The surface of HypA that this binder covered centered on a β-strand near the C-terminus, together with part of a neighboring strand and the end of an N-terminal helix. HypA is a bacterial hydrogenase maturation factor, and the binder was a 69-residue miniprotein. All structures and binding effects described here were computed rather than measured.

Target sequence: MHEASIVQSLIDLVRENVPEGSRVRKVHVRVGLLTGISPDSMQFYFEILREGTPCEEADLAVALEPLKAECESCGRQMMLDEPLWLCPHCGGSRLRFANGDELNLSSIEVEDGENLHA

Starting binder sequence: NPPPRRLRIILLNMRDADGRPVQVALEVDLDRTPPEVVRRGAEELHEMAEAPGGATIAEAIAYARRVLQ

This is the structural model for those sequences.
Amino acid sequence: MHEASIVQSLIDLVRENVPEGSRVRKVHVRVGLLTGISPDSMQFYFEILREGTPCEEADLAVALEPLKAECESCGRQMMLDEPLWLCPHCGGSRLRFANGDELNLSSIEVEDGENLHA
Amino acid sequence: NPPPRRLRIILLNMRDADGRPVQVALEVDLDRTPPEVVRRGAEELHEMAEAPGGATIAEAIAYARRVLQ
Repeated sequence: MHEASIVQSLIDLVRENVPEGSRVRKVHVRVGLLTGISPDSMQFYFEILREGTPCEEADLAVALEPLKAECESCGRQMMLDEPLWLCPHCGGSRLRFANGDELNLSSIEVEDGENLHA
Repeated sequence: NPPPRRLRIILLNMRDADGRPVQVALEVDLDRTPPEVVRRGAEELHEMAEAPGGATIAEAIAYARRVLQ
């Protein structure tokens, strides 16, 4: 599963950015609309794959990056909340996208101060 | 006597004035900061760090000192 691999890599990356034994509370990721990544699928796999990791009790916050598009037929520039292949203004089929492939771990919230030693 | 509860907010997609990648780690004492202030401050910090042409690292740190400390 594409999203499962991505979520596992995300959890591994979080692990590299926190001390051993840390408790992660929140993970923020930004995802481009052309990646084909479903936020719901990411949430599903995160809740499964976080078990036994520092993210075990963490929330995942997925932000979809709006798509910057230009129609090559009419020249209009637009911001889209979903991928469109036809210009919503003129019906032209030549939309050019300036972004859409984002997959970024943007921030982590880590709780410490708990006694992690016996 | 339990240790103080602390939250570390790590901002990963920030750059300094020279364009070099930099992490900013901010610590909040959860026993001294109301939970709504923590939640709102963290959300604002995440937005500041990711806004194109928006807040610099210095502005994010200054905001955190006013609100979260």

The model could not place the starting binder on the target with confidence. Each step applied one or more replacements to the best design so far, the parent sequence, and was judged against it.

The first step, E50Q, exchanged an acid for an amide in the binder's first helix, where Glu50 had no reliable contacts. Predicted affinity was essentially unchanged. The binder's placement stayed uncertain, and the parent sequence was retained.

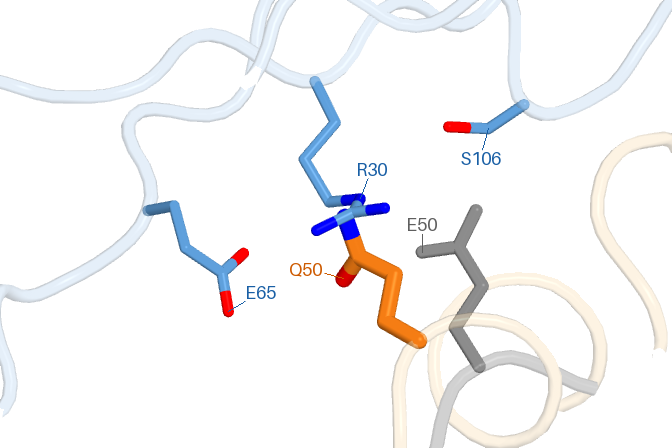
E50Q near target Arg30, Glu65 and Ser106, with the old side chain in gray, the new one in orange and target residues in blue. Here and below, any dashes link polar atoms that lie close in one sampled model; a bond that most other predictions lack is treated as absent in the text.

P4Y/L7A/E50R altered the binder's N-terminal loop, first strand and first helix, at positions with no established partners. The result was a predicted loss. With no dependable complex and three simultaneous replacements, the cause could not be assigned.

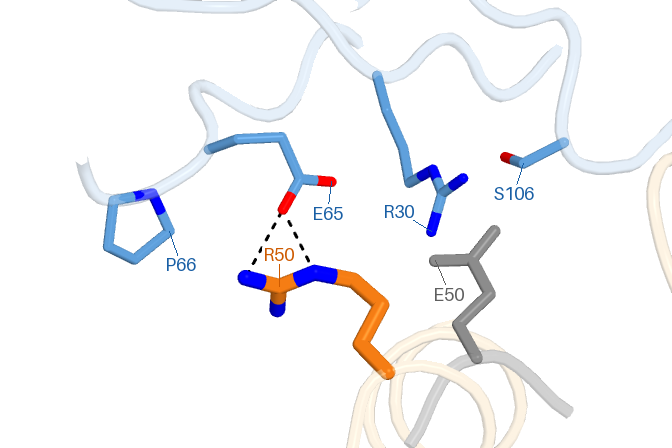
E50R with target Arg30, Glu65, Pro66 and Ser106.

H46N put a smaller polar side chain in the first helix, where the contacts of binder His46 were likewise unknown. Predicted affinity decreased. The variant had no settled position either, so contacts offered no explanation.

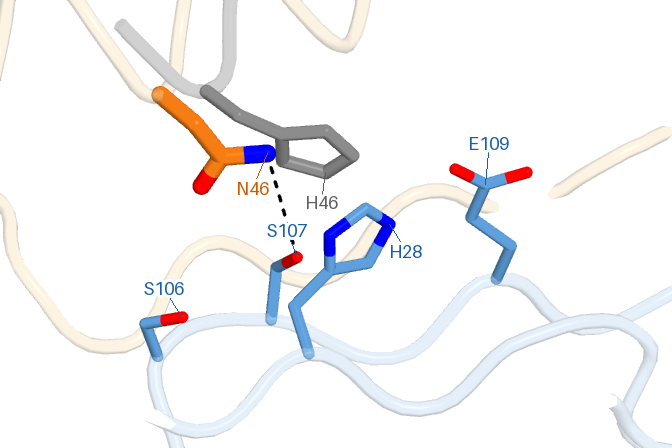
H46N with target His28, Ser106, Ser107 and Glu109.

L30F introduced an aromatic ring at binder Leu30, a loop residue with no defined partner. By the model, this design was less likely to bind. Its docking remained unresolved, and it was set aside.

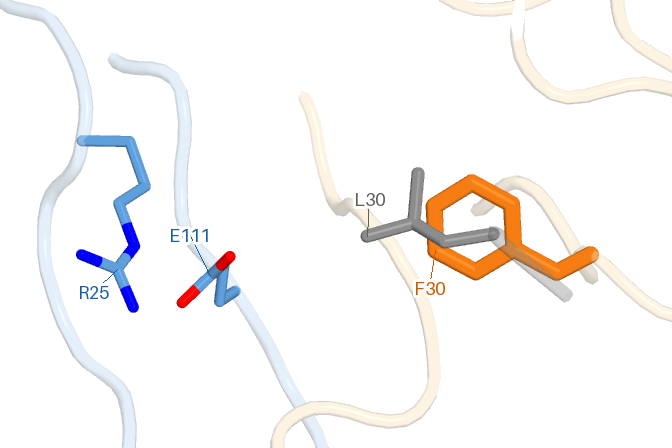
L30F with target Arg25 and Glu111.

L68F made the same exchange at the end of the binder's second helix, where Leu68 also had no known contacts. It brought a large predicted gain and became the parent sequence. The binder now had a defined placement, with its first strand alongside the target's C-terminal strand, yet Phe68 made no consistent contact with HypA. The effect was presumably indirect, perhaps through packing within the binder.

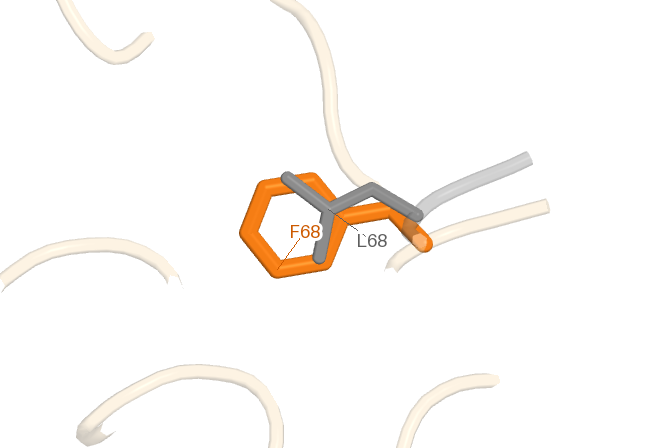
L68F, with no target residue close enough to be drawn.

Q23L replaced Gln23 in the binder's second strand, which hydrogen-bonded to Asn17 on the target helix. Predicted affinity decreased. Leucine could not form that bond and only grazed Asn17, so in this arrangement a polar contact was probably given up for too little packing.

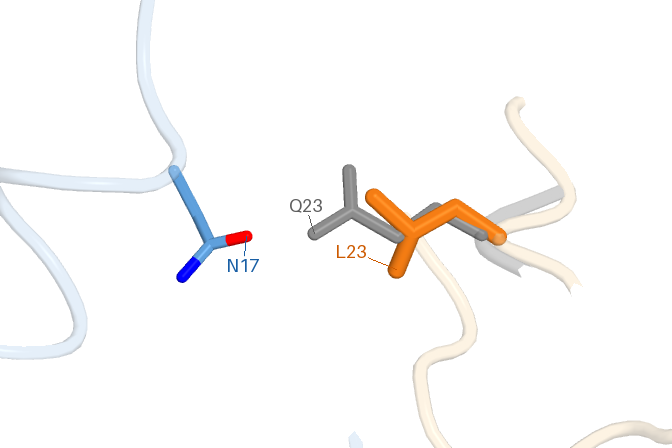
Q23L beside target Asn17.

L12V shortened a side chain on the binder's first strand. Leu12 had rested against target Leu105, Ser106, Ser107 and Ile108, with a backbone hydrogen bond to Ser106. The step produced a predicted loss. Valine kept the backbone bond but no longer reached target Ser107. Binder His46 also lost its hydrogen bond to that serine, while binder Asn13 gained one to the backbone of target Leu105. The shorter side chain probably filled this patch less well.

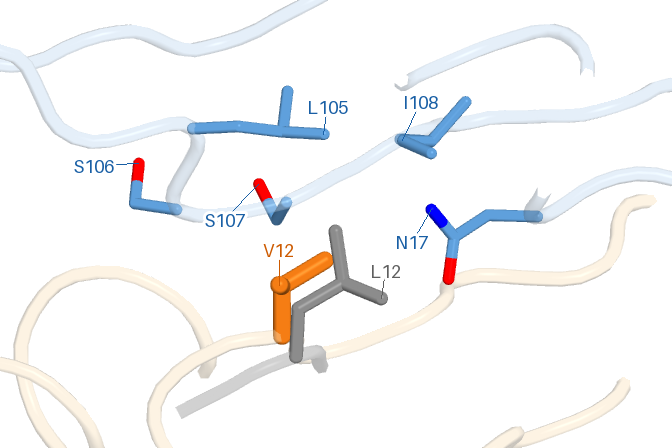
L12V with target Asn17 and Leu105 through Ile108.

I9R placed a positive charge on the same strand, where binder Ile9 had only brushed target Ile108 and Glu109. The variant was less likely to bind, by the model. Arg9 formed a salt bridge with target Glu109, but the binder docked differently, suggesting that the new charge pair did not compensate for the rearrangement.

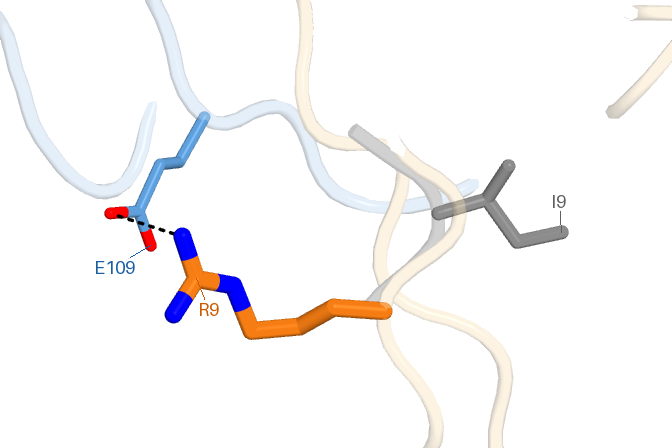
I9R with target Glu109, the old binder laid onto the new pose.

R5K/L7I/A42D changed two first-strand residues and one in the first helix. Binder Arg5 had formed a salt bridge with target Glu111, Leu7 had lain against target Arg25, Glu109, Val110 and Glu111, and Ala42 had been in marginal contact with target Glu109. Predicted affinity decreased sharply, and the complex could no longer be modeled reliably. Asp42 may have been repelled by target Glu109, or the strand replacements may have disturbed the fit, but these effects were not separated.

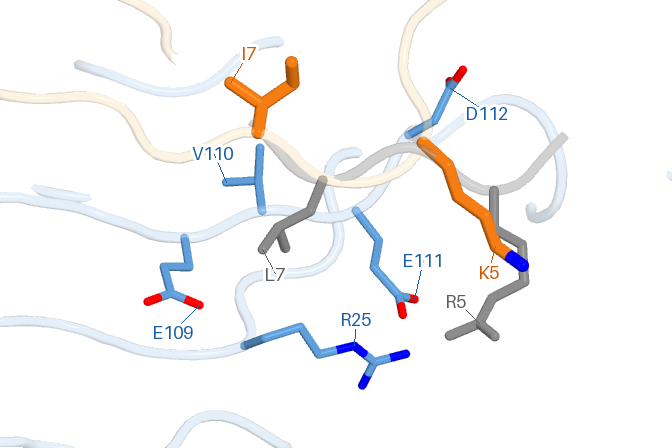
L7I and R5K with target Arg25 and Glu109 through Asp112.

R5E reversed the charge of binder Arg5, the partner of target Glu111. A predicted loss followed. Glu5 sat close to that like-charged residue, and other contacts disappeared: binder Leu7 with target Val110, binder Gln23 with target Asn17, and binder Leu30 with target Glu111. Losing the salt bridge probably loosened the interface well beyond this position.

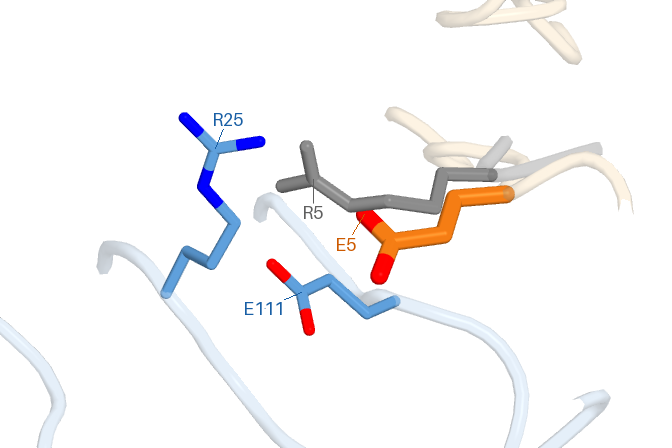
R5E with target Arg25 and Glu111.

R5I put a neutral, branched side chain in place of the same salt-bridging arginine. The predicted loss was large, and the binder no longer had a dependable position. Since isoleucine fared even worse than glutamate, repulsion could not be the whole explanation. This exposed position seemed to need a long polar side chain, preferably one able to pair with the target's acids.

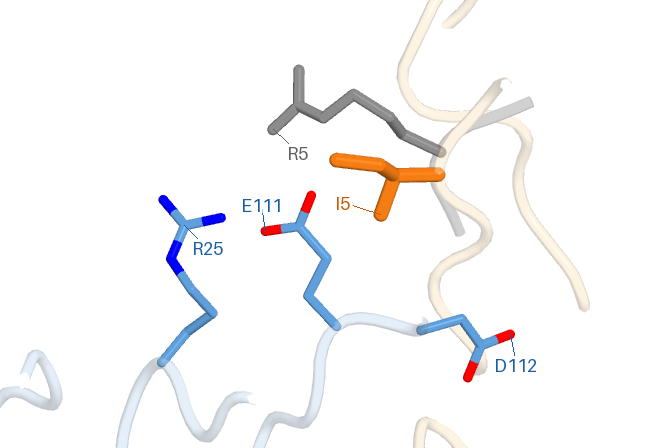
R5I with target Arg25, Glu111 and Asp112, the variant laid onto the earlier design's pose.

R8L removed another first-strand arginine. Binder Arg8 had made a salt bridge with target Asp112 and a backbone hydrogen bond with target Val110. Predicted affinity increased greatly, and the variant became the parent sequence. Leu8 settled against target Ser107 and Glu109 as the binder shifted. Binder Arg5 left target Glu111 to form both a salt bridge and a backbone hydrogen bond with target Asp112. Binder Arg6 gave up its backbone bond to that aspartate and paired with target Glu109, and binder Leu7 moved off target Arg25. The strand appeared to have slipped by one residue, and the gain probably reflected this new register as much as the leucine's own packing.

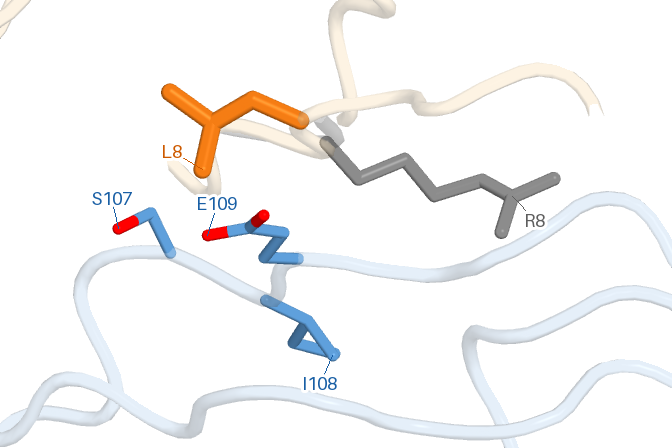
R8L with target Ser107, Ile108 and Glu109, the old binder laid onto the new pose.

P3H changed the binder's N-terminal loop, where Pro3 had no lasting contact with the target. Predicted affinity held about level, and the parent sequence stayed. His3 found no steady partner either. The salt bridge between binder Arg5 and target Asp112 disappeared, which suggested that this pair was not indispensable in the new register.

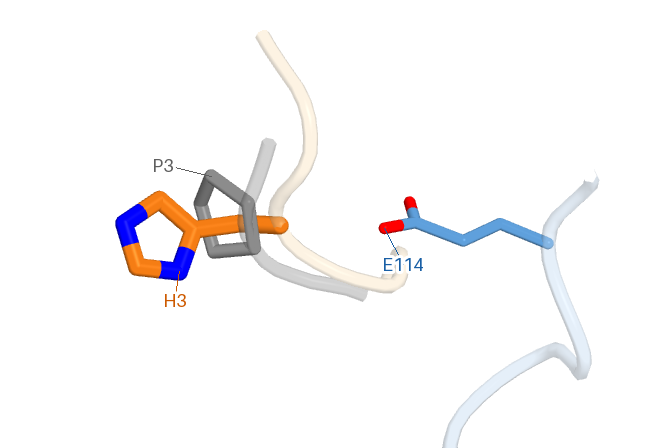
P3H near target Glu114.

R6W/I10V/E50R combined two first-strand replacements with a charge reversal in the first helix. Binder Arg6 had been paired with target Glu109 and binder Glu50 with target Arg30, while Ile10 lightly touched target Ser106 and Ser107. By the model, the variant was far less likely to bind. Trp6 made only slight contact with target Val110, Val10 kept the light serine contacts, and Arg50 lay near the like charge of target Lys68. The binder shifted, losing the contacts of its Arg5 side chain with target Asp112 and its Leu7 side chain with target Val110. The combined loss of salt bridges was a plausible cause, though no single replacement could be blamed.

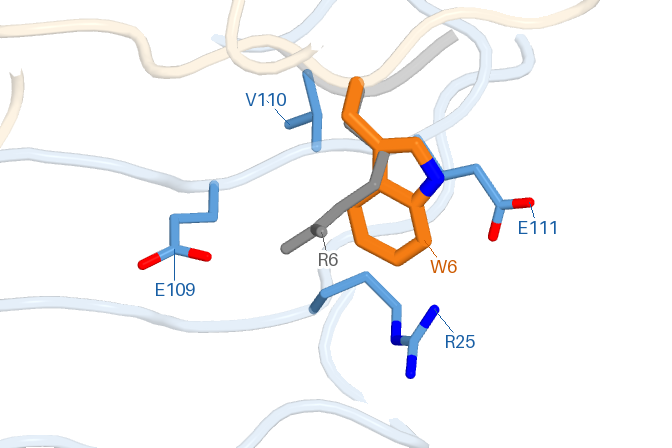
R6W with target Arg25, Glu109, Val110 and Glu111.

L30K put a positive charge at binder Leu30, the loop residue then resting against target Glu109. There was no appreciable predicted change, and it was not adopted. Lys30 formed a salt bridge with that glutamate while binder Arg6 lost its own, so one partner had probably just displaced another.

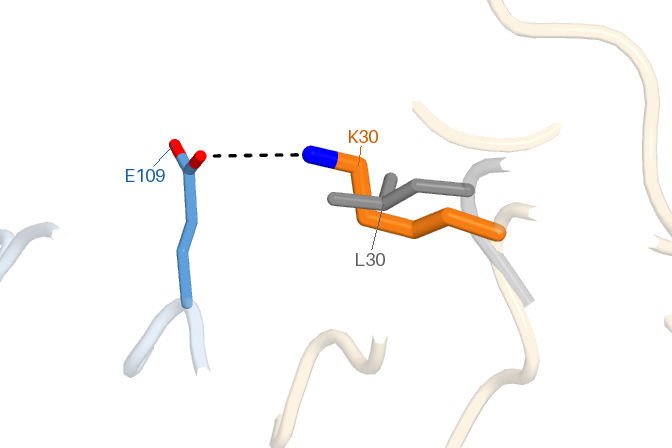
L30K beside target Glu109.

R6M exchanged binder Arg6, still paired with target Glu109 in the parent sequence, for a flexible neutral side chain. Predicted affinity was about the same, leaving the parent sequence in place. Met6 lay against target Glu111, and binder Asn13 lost a hydrogen bond to target Asn104. Either the salt bridge contributed little or the new packing offset its loss.

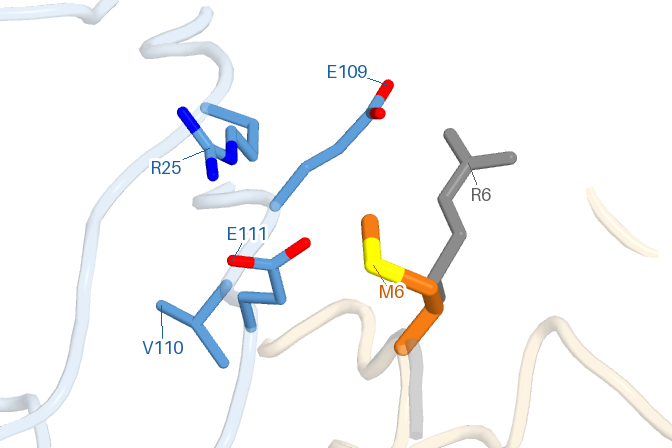
R6M with target Arg25, Glu109, Val110 and Glu111.

Q23L/L30K/T33V altered the second strand and the loop after it. Binder Gln23 had hydrogen-bonded to target Asn17, Leu30 had contacted target Glu109, and Thr33 had no regular partner. The combination gave a predicted gain and was carried forward. Leu23 now packed against target Leu13, Lys30 took over target Glu109 from binder Arg6, and Val33 stayed clear of the interface. Binder Leu11 also gained contacts with target Ser106 and Ser107. The shifted binder may have offered Leu23 a hydrophobic partner it lacked when Q23L was tried earlier. However, although L30K alone had been neutral, neither Q23L nor T33V was tested alone on this parent sequence, so the credit remained with the combination.

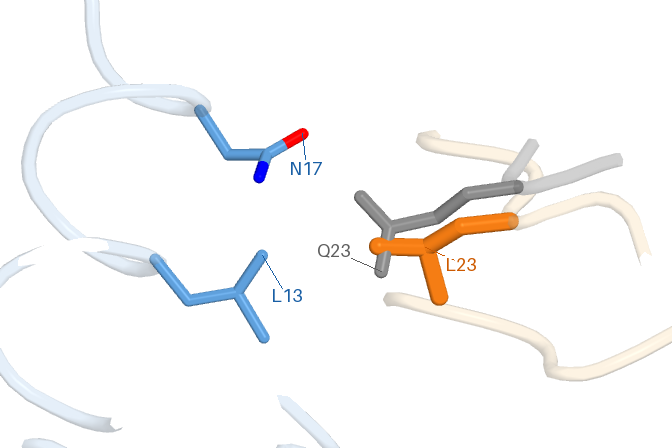
Q23L with target Leu13 and Asn17.

The best design overall carried R8L/Q23L/L30K/T33V/L68F. It had a confidently modeled interface and a large predicted gain over the start.

Final binder sequence: NPPPRRLLIILLNMRDADGRPVLVALEVDKDRVPPEVVRRGAEELHEMAEAPGGATIAEAIAYARRVFQ

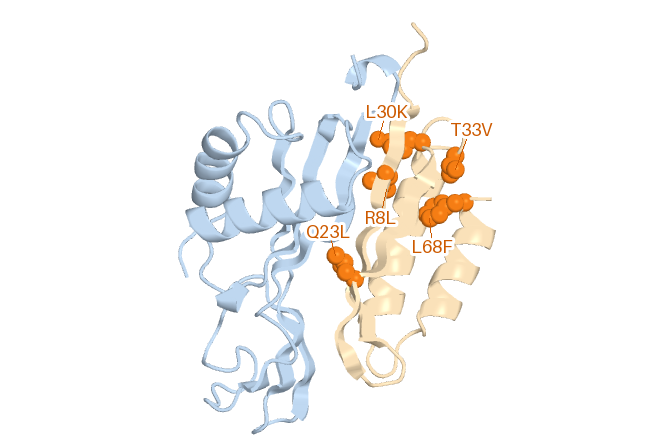
The whole final complex, with the target in pale blue, the binder in pale orange and side chains that differ from the start as orange spheres.

For this surface of HypA, the predictions favored a binder strand paired edge to edge with the target's, with backbone hydrogen bonds from binder Arg5, Leu7, Ile9 and Leu11 to target Asp112, Val110, Ile108 and Ser106, respectively. Aliphatic side chains suited the middle of that strand. Binder Leu7 covered target Val110, Leu8 lay over target Ser107 and Glu109, Ile9 met target Val18 and Val110, and Leu11 spanned target Asn17 and Leu105 through Ile108. Binder Leu23 extended the packing to target Leu13, and Phe68 was favored despite lying outside the interface.

Around this core, the favored design placed complementary polar groups: binder Arg5 with target Asp112, Lys30 with target Glu109, Glu50 with target Arg30, and His46 with the backbone of target Ser106. The acid at target Glu109 accepted either of two basic partners, and a second charge aimed at it added no predicted benefit on its own. The predictions, mostly from the earlier register, argued against an acidic or branched hydrophobic residue at binder position 5, arginine at position 9 and a shorter side chain against the target's Leu105 to Ile108 patch. They also cautioned against judging a replacement by its salt bridges alone, since the fit of the whole strand appeared to matter more.